The target is the Myb/SANT-like DNA-binding domain-containing protein of Dreissena polymorpha.

Target sequence: MAEEAKCTKSKMFTSREVDIIVDFMKENASTMRSSHASAGPGAAQKVNQLWLSLVNSVNACGSGPRTLKQVKEKWRNIVRMII

Starting nanobody, numbered sequentially along the chain: QWQLVESGGGLVQAGGSLRLSCTASGFTGRILFSGWYRQTAGNEREWVALITSDGVTNYADSVKGRFTISRDNAKNTVYLQMNSLKPEDTAVYYCTATFVDIGTFEEYEYWGQGTPVTVSS

Predicted complex (target, then binder):
Amino acid sequence: MAEEAKCTKSKMFTSREVDIIVDFMKENASTMRSSHASAGPGAAQKVNQLWLSLVNSVNACGSGPRTLKQVKEKWRNIVRMII
Amino acid sequence: QWQLVESGGGLVQAGGSLRLSCTASGFTGRILFSGWYRQTAGNEREWVALITSDGVTNYADSVKGRFTISRDNAKNTVYLQMNSLKPEDTAVYYCTATFVDIGTFEEYEYWGQGTPVTVSS
Repeated sequence: MAEEAKCTKSKMFTSREVDIIVDFMKENASTMRSSHASAGPGAAQKVNQLWLSLVNSVNACGSGPRTLKQVKEKWRNIVRMII
Repeated sequence: QWQLVESGGGLVQAGGSLRLSCTASGFTGRILFSGWYRQTAGNEREWVALITSDGVTNYADSVKGRFTISRDNAKNTVYLQMNSLKPEDTAVYYCTATFVDIGTFEEYEYWGQGTPVTVSS
């Protein structure tokens, strides 16, 4: 086993974890998406704080640790499925 | 440079207690979460416990009520208090931590070398 939990053996996000992500993003996604490039000097820090807050919320209610990368990728996959 | 060092493992009788420690050194960022896994021969690592940056704890069902994770931020140390130990708790215990570099917002995942725990019946 050469890699961390990123592919065939990674544990799936539970429905509770997904609900936390979706509910958080109902309130925050436009802020978090738009600060990517063109927001003012404090906006990147705000977006970063929102991501860390989301990761803490997921880890508080989940069945094991989720990294910032895993939560970001899960959100991206959720967005792809809606489109 | 970035290093997690576990200690506190060993041999203990069933019903006994051990306290594992995991100290992070060389890191100047913020811990996102810390935790413990364990592994027996021939099996995948099993999650045991985690503690978030704001101090919320979670446990695997197999250890709830017997194990307690805690953190001393001044020492960059995470502890696993293991009480009421059973032979099935025998494993190599690995600490893990995910850090975020404040300046770059890059995430780094680290694992300790593992500390063996043997619980004899």

All structures and outcomes here are computed predictions, not measurements.

The first step is E109L, in the binder's CDR3, where the glutamate only grazes target E4 and T67. With this edit, binding would probably be severely compromised. The variant cannot be placed reliably on the target, and such light contacts do not explain so large a loss. The starting design remains the reference, the best so far and the basis for the next edit.

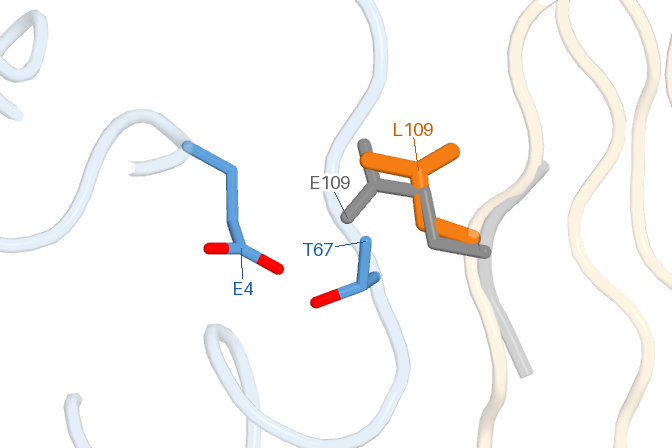
E109L laid onto the earlier pose near target E4 and T67, with the old side chain gray, the new one orange and target residues blue. These views use one predicted model apiece and draw its polar contacts as dashes; a bond that most other predictions lack is treated as absent in the text.

E107D shortens a CDR3 glutamate that lies against target T67 and L68 and hydrogen-bonds to the backbone of L68 and K69. Predicted binding strength grows, and this becomes the reference. Aspartate keeps those contacts and adds a hydrogen bond to T67, while binder L32 and E109 settle against target T67, and binder V100 against target L68. The shorter side chain may draw the surfaces together.

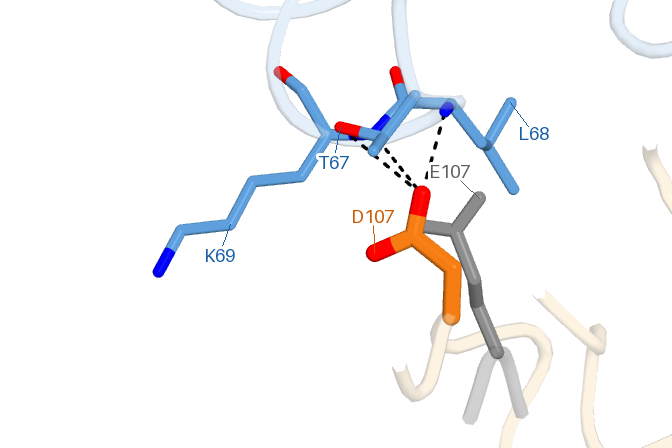
E107D with target T67, L68 and K69.

Next, V56T changes a CDR2 valine resting on target A60, and D107E lengthens the aspartate bonded to target T67, L68 and K69. The pair would seem to leave modelled affinity lower. Threonine still meets A60, but the T67 hydrogen bond goes, along with the packing gained by binder V100 and E109. The reversal at 107 is the likely cause.

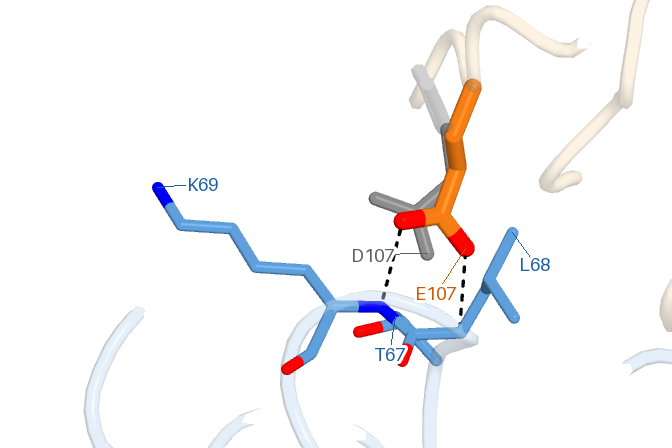
D107E with target T67, L68 and K69.

The same D107E edit, beside target T67 to K69, now comes with G103E, at a CDR3 position with no lasting target contact. The complex is predicted to be looser than the reference. Binder E103 finds no partner, and the same contacts disappear despite new packing on target G64 and L52, again suggesting that glutamate is too long at 107.

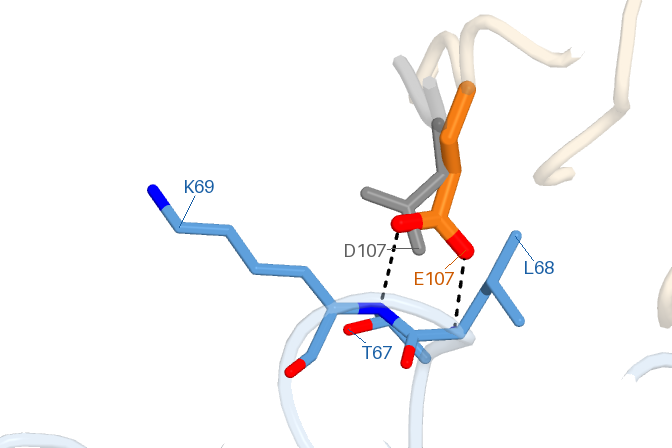
D107E beside target T67, L68 and K69.

F33Y adds a hydroxyl to a CDR1 ring lying on target P65 and T67, while T98N changes a CDR3 residue that brushes T67. In silico, affinity improves, and both edits enter the reference. Each new residue keeps its predecessor's contacts. Binder L50 gains target G64, though binder L32 and V100 lose some packing and D107 loses its bond to target T67. These contacts do not explain the gain, and neither edit can be credited alone.

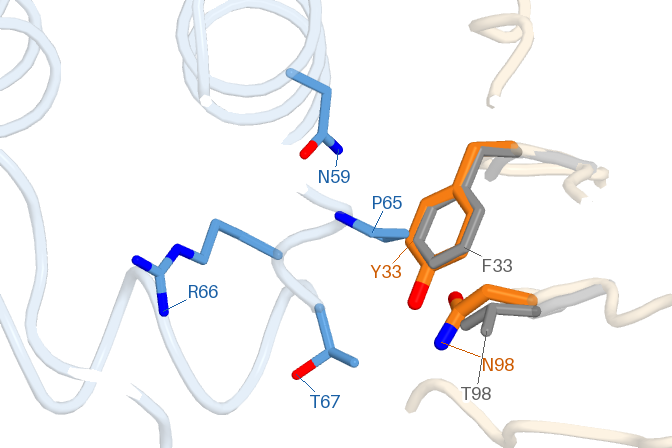
F33Y and T98N with target N59, P65, R66 and T67.

The next step combines R30I, V56A, D101N and Y108T. In CDR1, R30 hydrogen-bonds to target Q49 and leans on L52; binder V56 touches target A60, and the two CDR3 residues have no steady partners. The predicted effect is a tighter hold, so all four are carried forward. Isoleucine only skims L52, alanine still reaches A60, and binder V100 regains target L68. The arginine's bond appears dispensable, but the source of the benefit is unresolved.

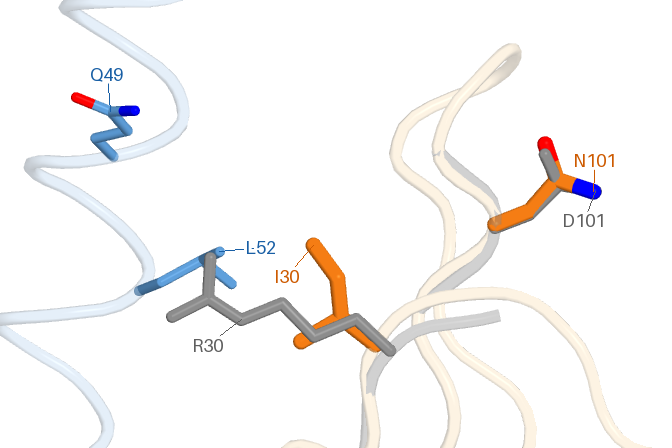
R30I and D101N with target Q49 and L52.

S53D and N58Y alter two polar CDR2 residues: the serine hydrogen-bonds to target N56, and the asparagine to the backbone of target N59 and G62 while touching A60. If both were made, binding would probably be much weaker. No dependable pose emerges. Added charge at 53 or bulk at 58 could each disturb this close polar fit.

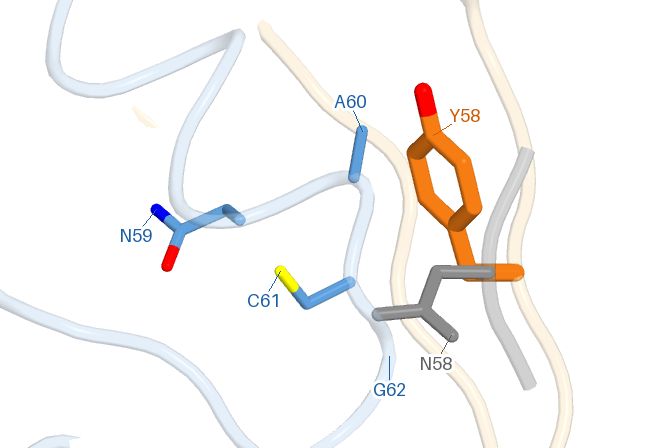
N58Y with target N59, A60, C61 and G62.

N58H alone replaces that asparagine, bonded to the backbone of target N59 and G62. Computed binding strength shrinks. Histidine keeps the contact with target A60 but makes neither bond, and binder T52 and A56 lose their contacts with target N59 and A60. The ring may be too large to let CDR2 sit against the end of the target helix.

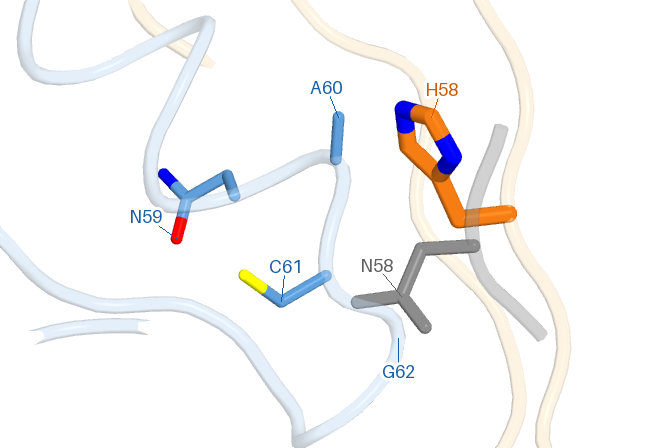
N58H with target N59, A60, C61 and G62.

Y33F removes the hydroxyl from the ring on target P65, and L50K puts a charge in place of a CDR2 leucine nestled against target N59, G64 and P65. This appears to leave predicted affinity far lower. Phenylalanine touches P65 and T67, and lysine bonds to the backbone of N59 and G64, while binder N58 loses its bond to N59. Since phenylalanine served in earlier designs, I suspect the lysine, whose new bonds may not repay the cost of shedding water.

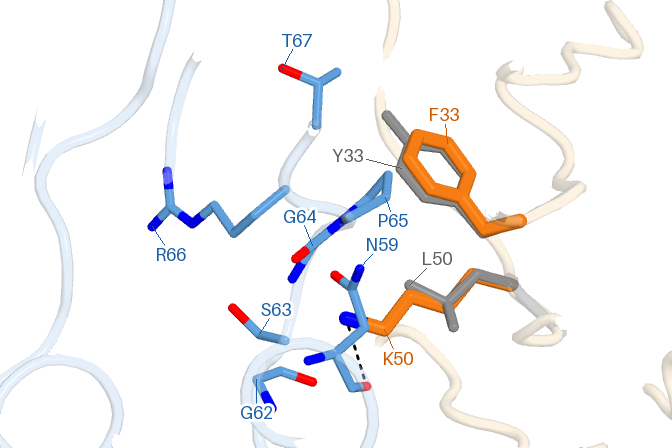
L50K and Y33F, the old binder laid onto the new pose, with target N59 and G62 through T67.

I30D changes the residue skimming target L52, and N58S shortens the one bonded to target N59 and G62. The complex is expected to be about as tight as the reference, which stays. Aspartate has no stable contact, serine rests on G62 without either backbone bond, and binder V100 leaves target L68. Unless the edits offset each other, compactness at 58 may matter more than those bonds.

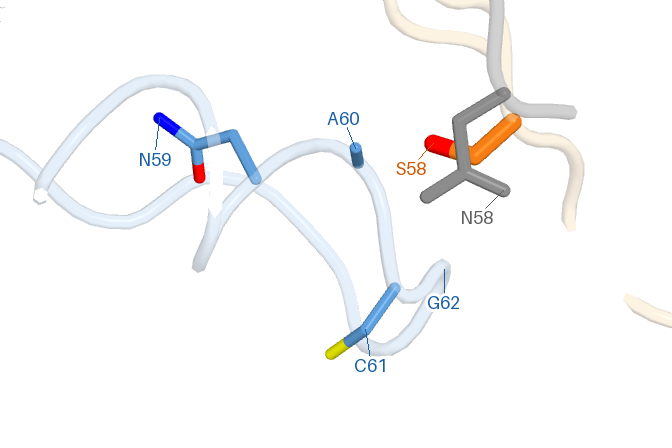
N58S with target N59, A60, C61 and G62.

Y33D exchanges the ring covering target P65 for a small acid. In silico, affinity declines sharply, and the binder has no convincing placement. Phenylalanine and tyrosine both offer proline a broad aromatic face, which a carboxylate presumably cannot replace.

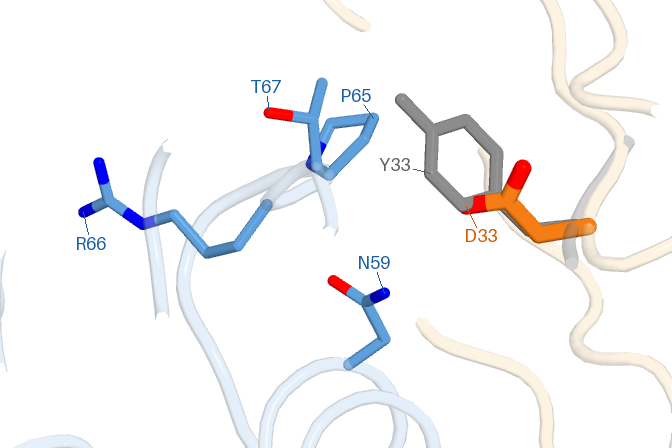
Y33D laid onto the earlier pose, with target N59, P65, R66 and T67.

T52Y enlarges a CDR2 threonine that sits against target N59. The modelled effect is a much looser hold. Tyrosine reaches target P65 as well as N59, and the pose shifts: binder framework residues Y37 and W47 both lose P65, and W47 also loses target G64. Fresh contacts with target T67 and K72 apparently cannot make up for prying the framework off this loop.

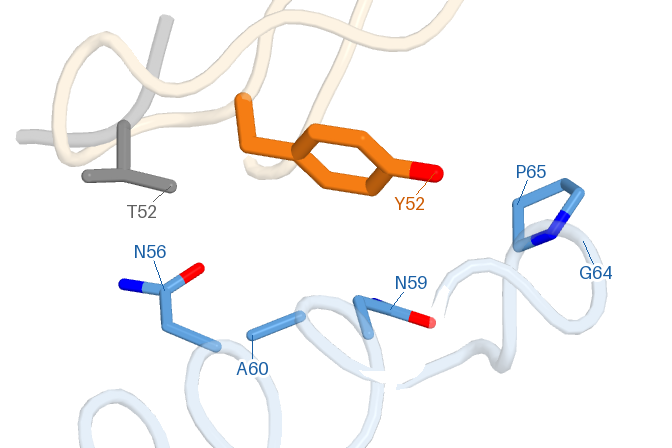
T52Y with target N56, N59, A60, G64 and P65.

S53I removes the hydroxyl bonded to target N56, and F105L trims a CDR3 ring lodged among target N48, W51, L52, L68 and K72. With these edits, binding would probably suffer greatly. Isoleucine hardly reaches N56, though binder T52 and D54 now bond to it. Leucine loses target L52, and binder V100 moves from target L68 to L52. The lost serine bond, a less well filled hydrophobic patch, or both could be responsible.

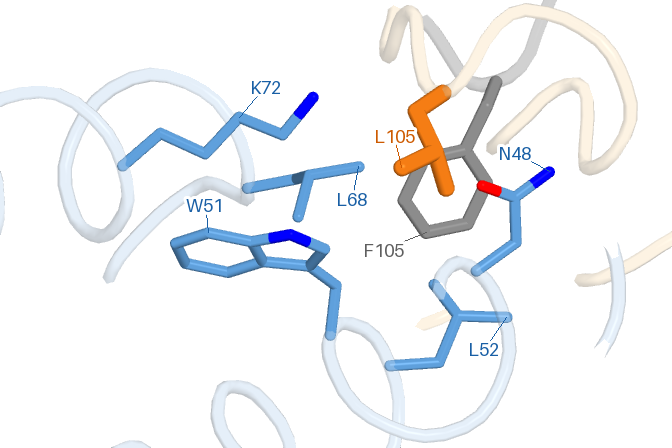
F105L, the old binder laid onto the new pose, with target N48, W51, L52, L68 and K72.

F105W puts a larger ring into that same patch, while D107V removes the carboxylate bonded to the backbone of target L68 and K69. Predicted binding strength shrinks drastically, and no trustworthy pose remains. Valine's side chain cannot accept hydrogen bonds and tryptophan may crowd the patch, but their effects cannot be separated.

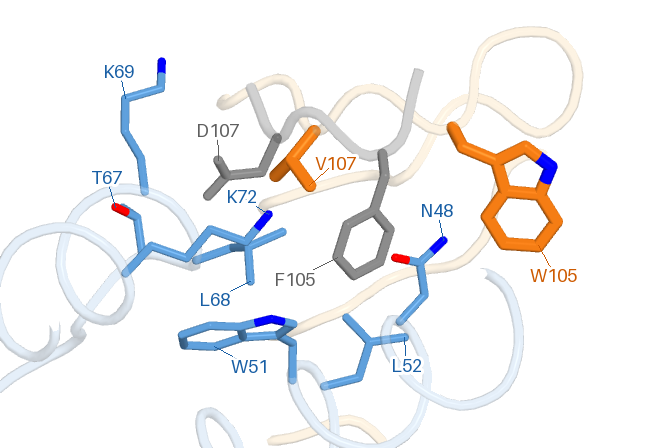
F105W and D107V laid onto the earlier pose, with target W51, L52, L68, K69 and their neighbours.

L50K, at the leucine against target N59, G64 and P65, is now paired with T57A, at a CDR2 position without a steady contact. Computed affinity would seem to end up far lower. Lysine bonds to the backbone of target N59, S63 and G64, and binder N58 again loses its N59 bond. Two large losses with different companion edits suggest that this site prefers a nonpolar side chain.

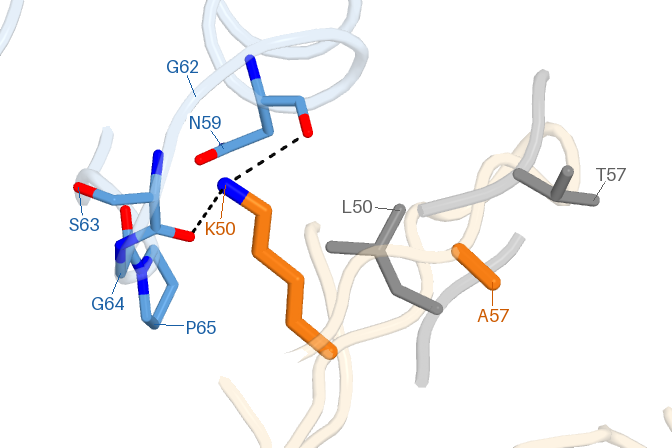
L50K and T57A with target N59 and G62 through P65.

Y33P and L50N replace two residues that meet target P65, the leucine also touching N59 and G64. The complex is predicted to be far looser than the reference, and its arrangement is uncertain. Both edits remove nonpolar surface facing the target loop, a plausible cause, and proline may also distort the binder's backbone.

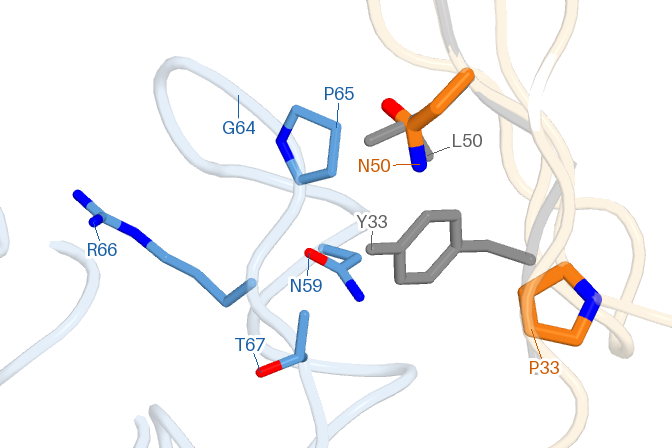
Y33P and L50N laid onto the earlier pose, with target N59 and G64 through T67.

S53L replaces the serine bonded to target N56, and N101D restores an acid at a CDR3 position with no regular partner. In silico, affinity declines relative to the reference. Binder D101 stays unengaged, while L53 bonds to target N56 through backbone, joined by bonds from binder T52 and D54. This rearranged network may be a poor substitute for the serine hydroxyl, though the added charge could also contribute.

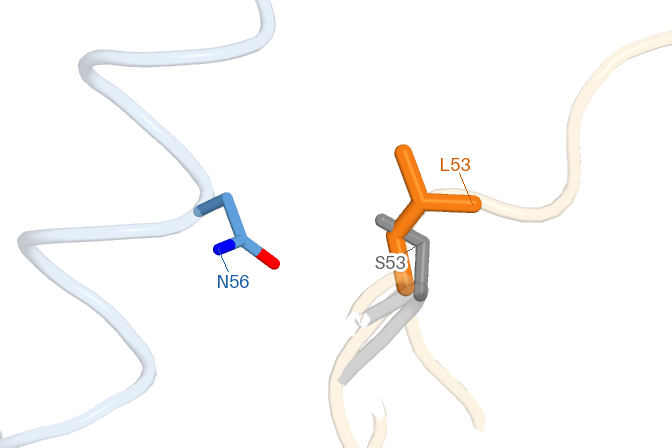
S53L, the old binder laid onto the new pose, with target N56.

N58L changes the asparagine bonded to target N59 and G62, and N98Y enlarges one that lightly touches target T67. The expected effect is a far looser hold. There is no reliable pose to inspect. Leucine is bulkier and lacks the polar amide, and tyrosine may not fit at 98, so either could be to blame.

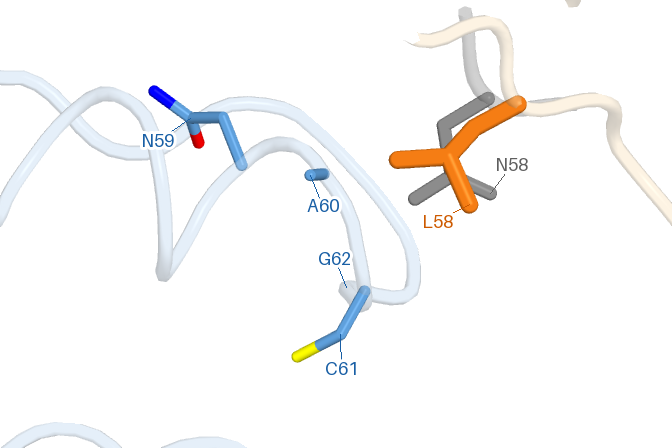
N58L with target N59, A60, C61 and G62.

The best design overall is the reference from the sixth step, carrying R30I, F33Y, V56A, T98N, D101N, E107D and Y108T. It is predicted to bind far better than the start, with a confidently modelled interface.

Final sequence: QWQLVESGGGLVQAGGSLRLSCTASGFTGIILYSGWYRQTAGNEREWVALITSDGATNYADSVKGRFTISRDNAKNTVYLQMNSLKPEDTAVYYCTANFVNIGTFEDTEYWGQGTPVTVSS

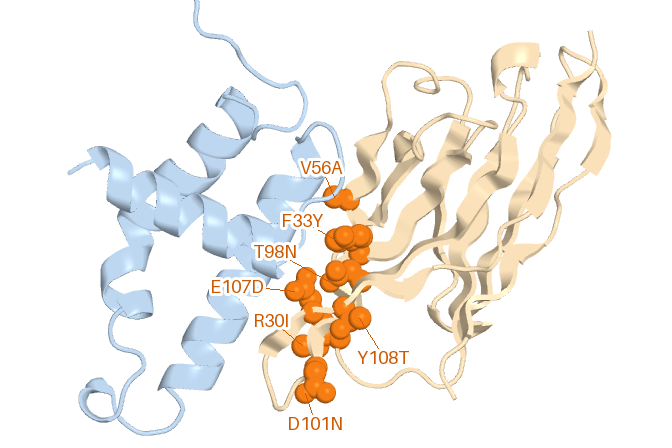
The whole final complex, with the target pale blue, the binder pale orange and side chains that differ from the start as orange spheres.

The predictions favor a binder that surrounds the target's S63 to P65 loop with aromatic and nonpolar side chains: a ring at 33, leucine at 50, and framework Y37 and W47. Along target N56 to G62, they favor compact polar residues, binder T52, S53 and N58, with serine apparently tolerated at 58. In CDR3, they favor phenylalanine at 105 against target W51, L52 and L68, and aspartate over glutamate at 107 for the backbone of target L68 and K69. The preferences at 50, 53 and 105 rest on combined edits and are less certain.

They argue against losing the ring at binder position 33, lysine at 50, bulk at 52, 53 or 58, and leucine in place of E109, however peripheral it looks. On this target, side chains that fit appear to count for more than extra hydrogen bonds.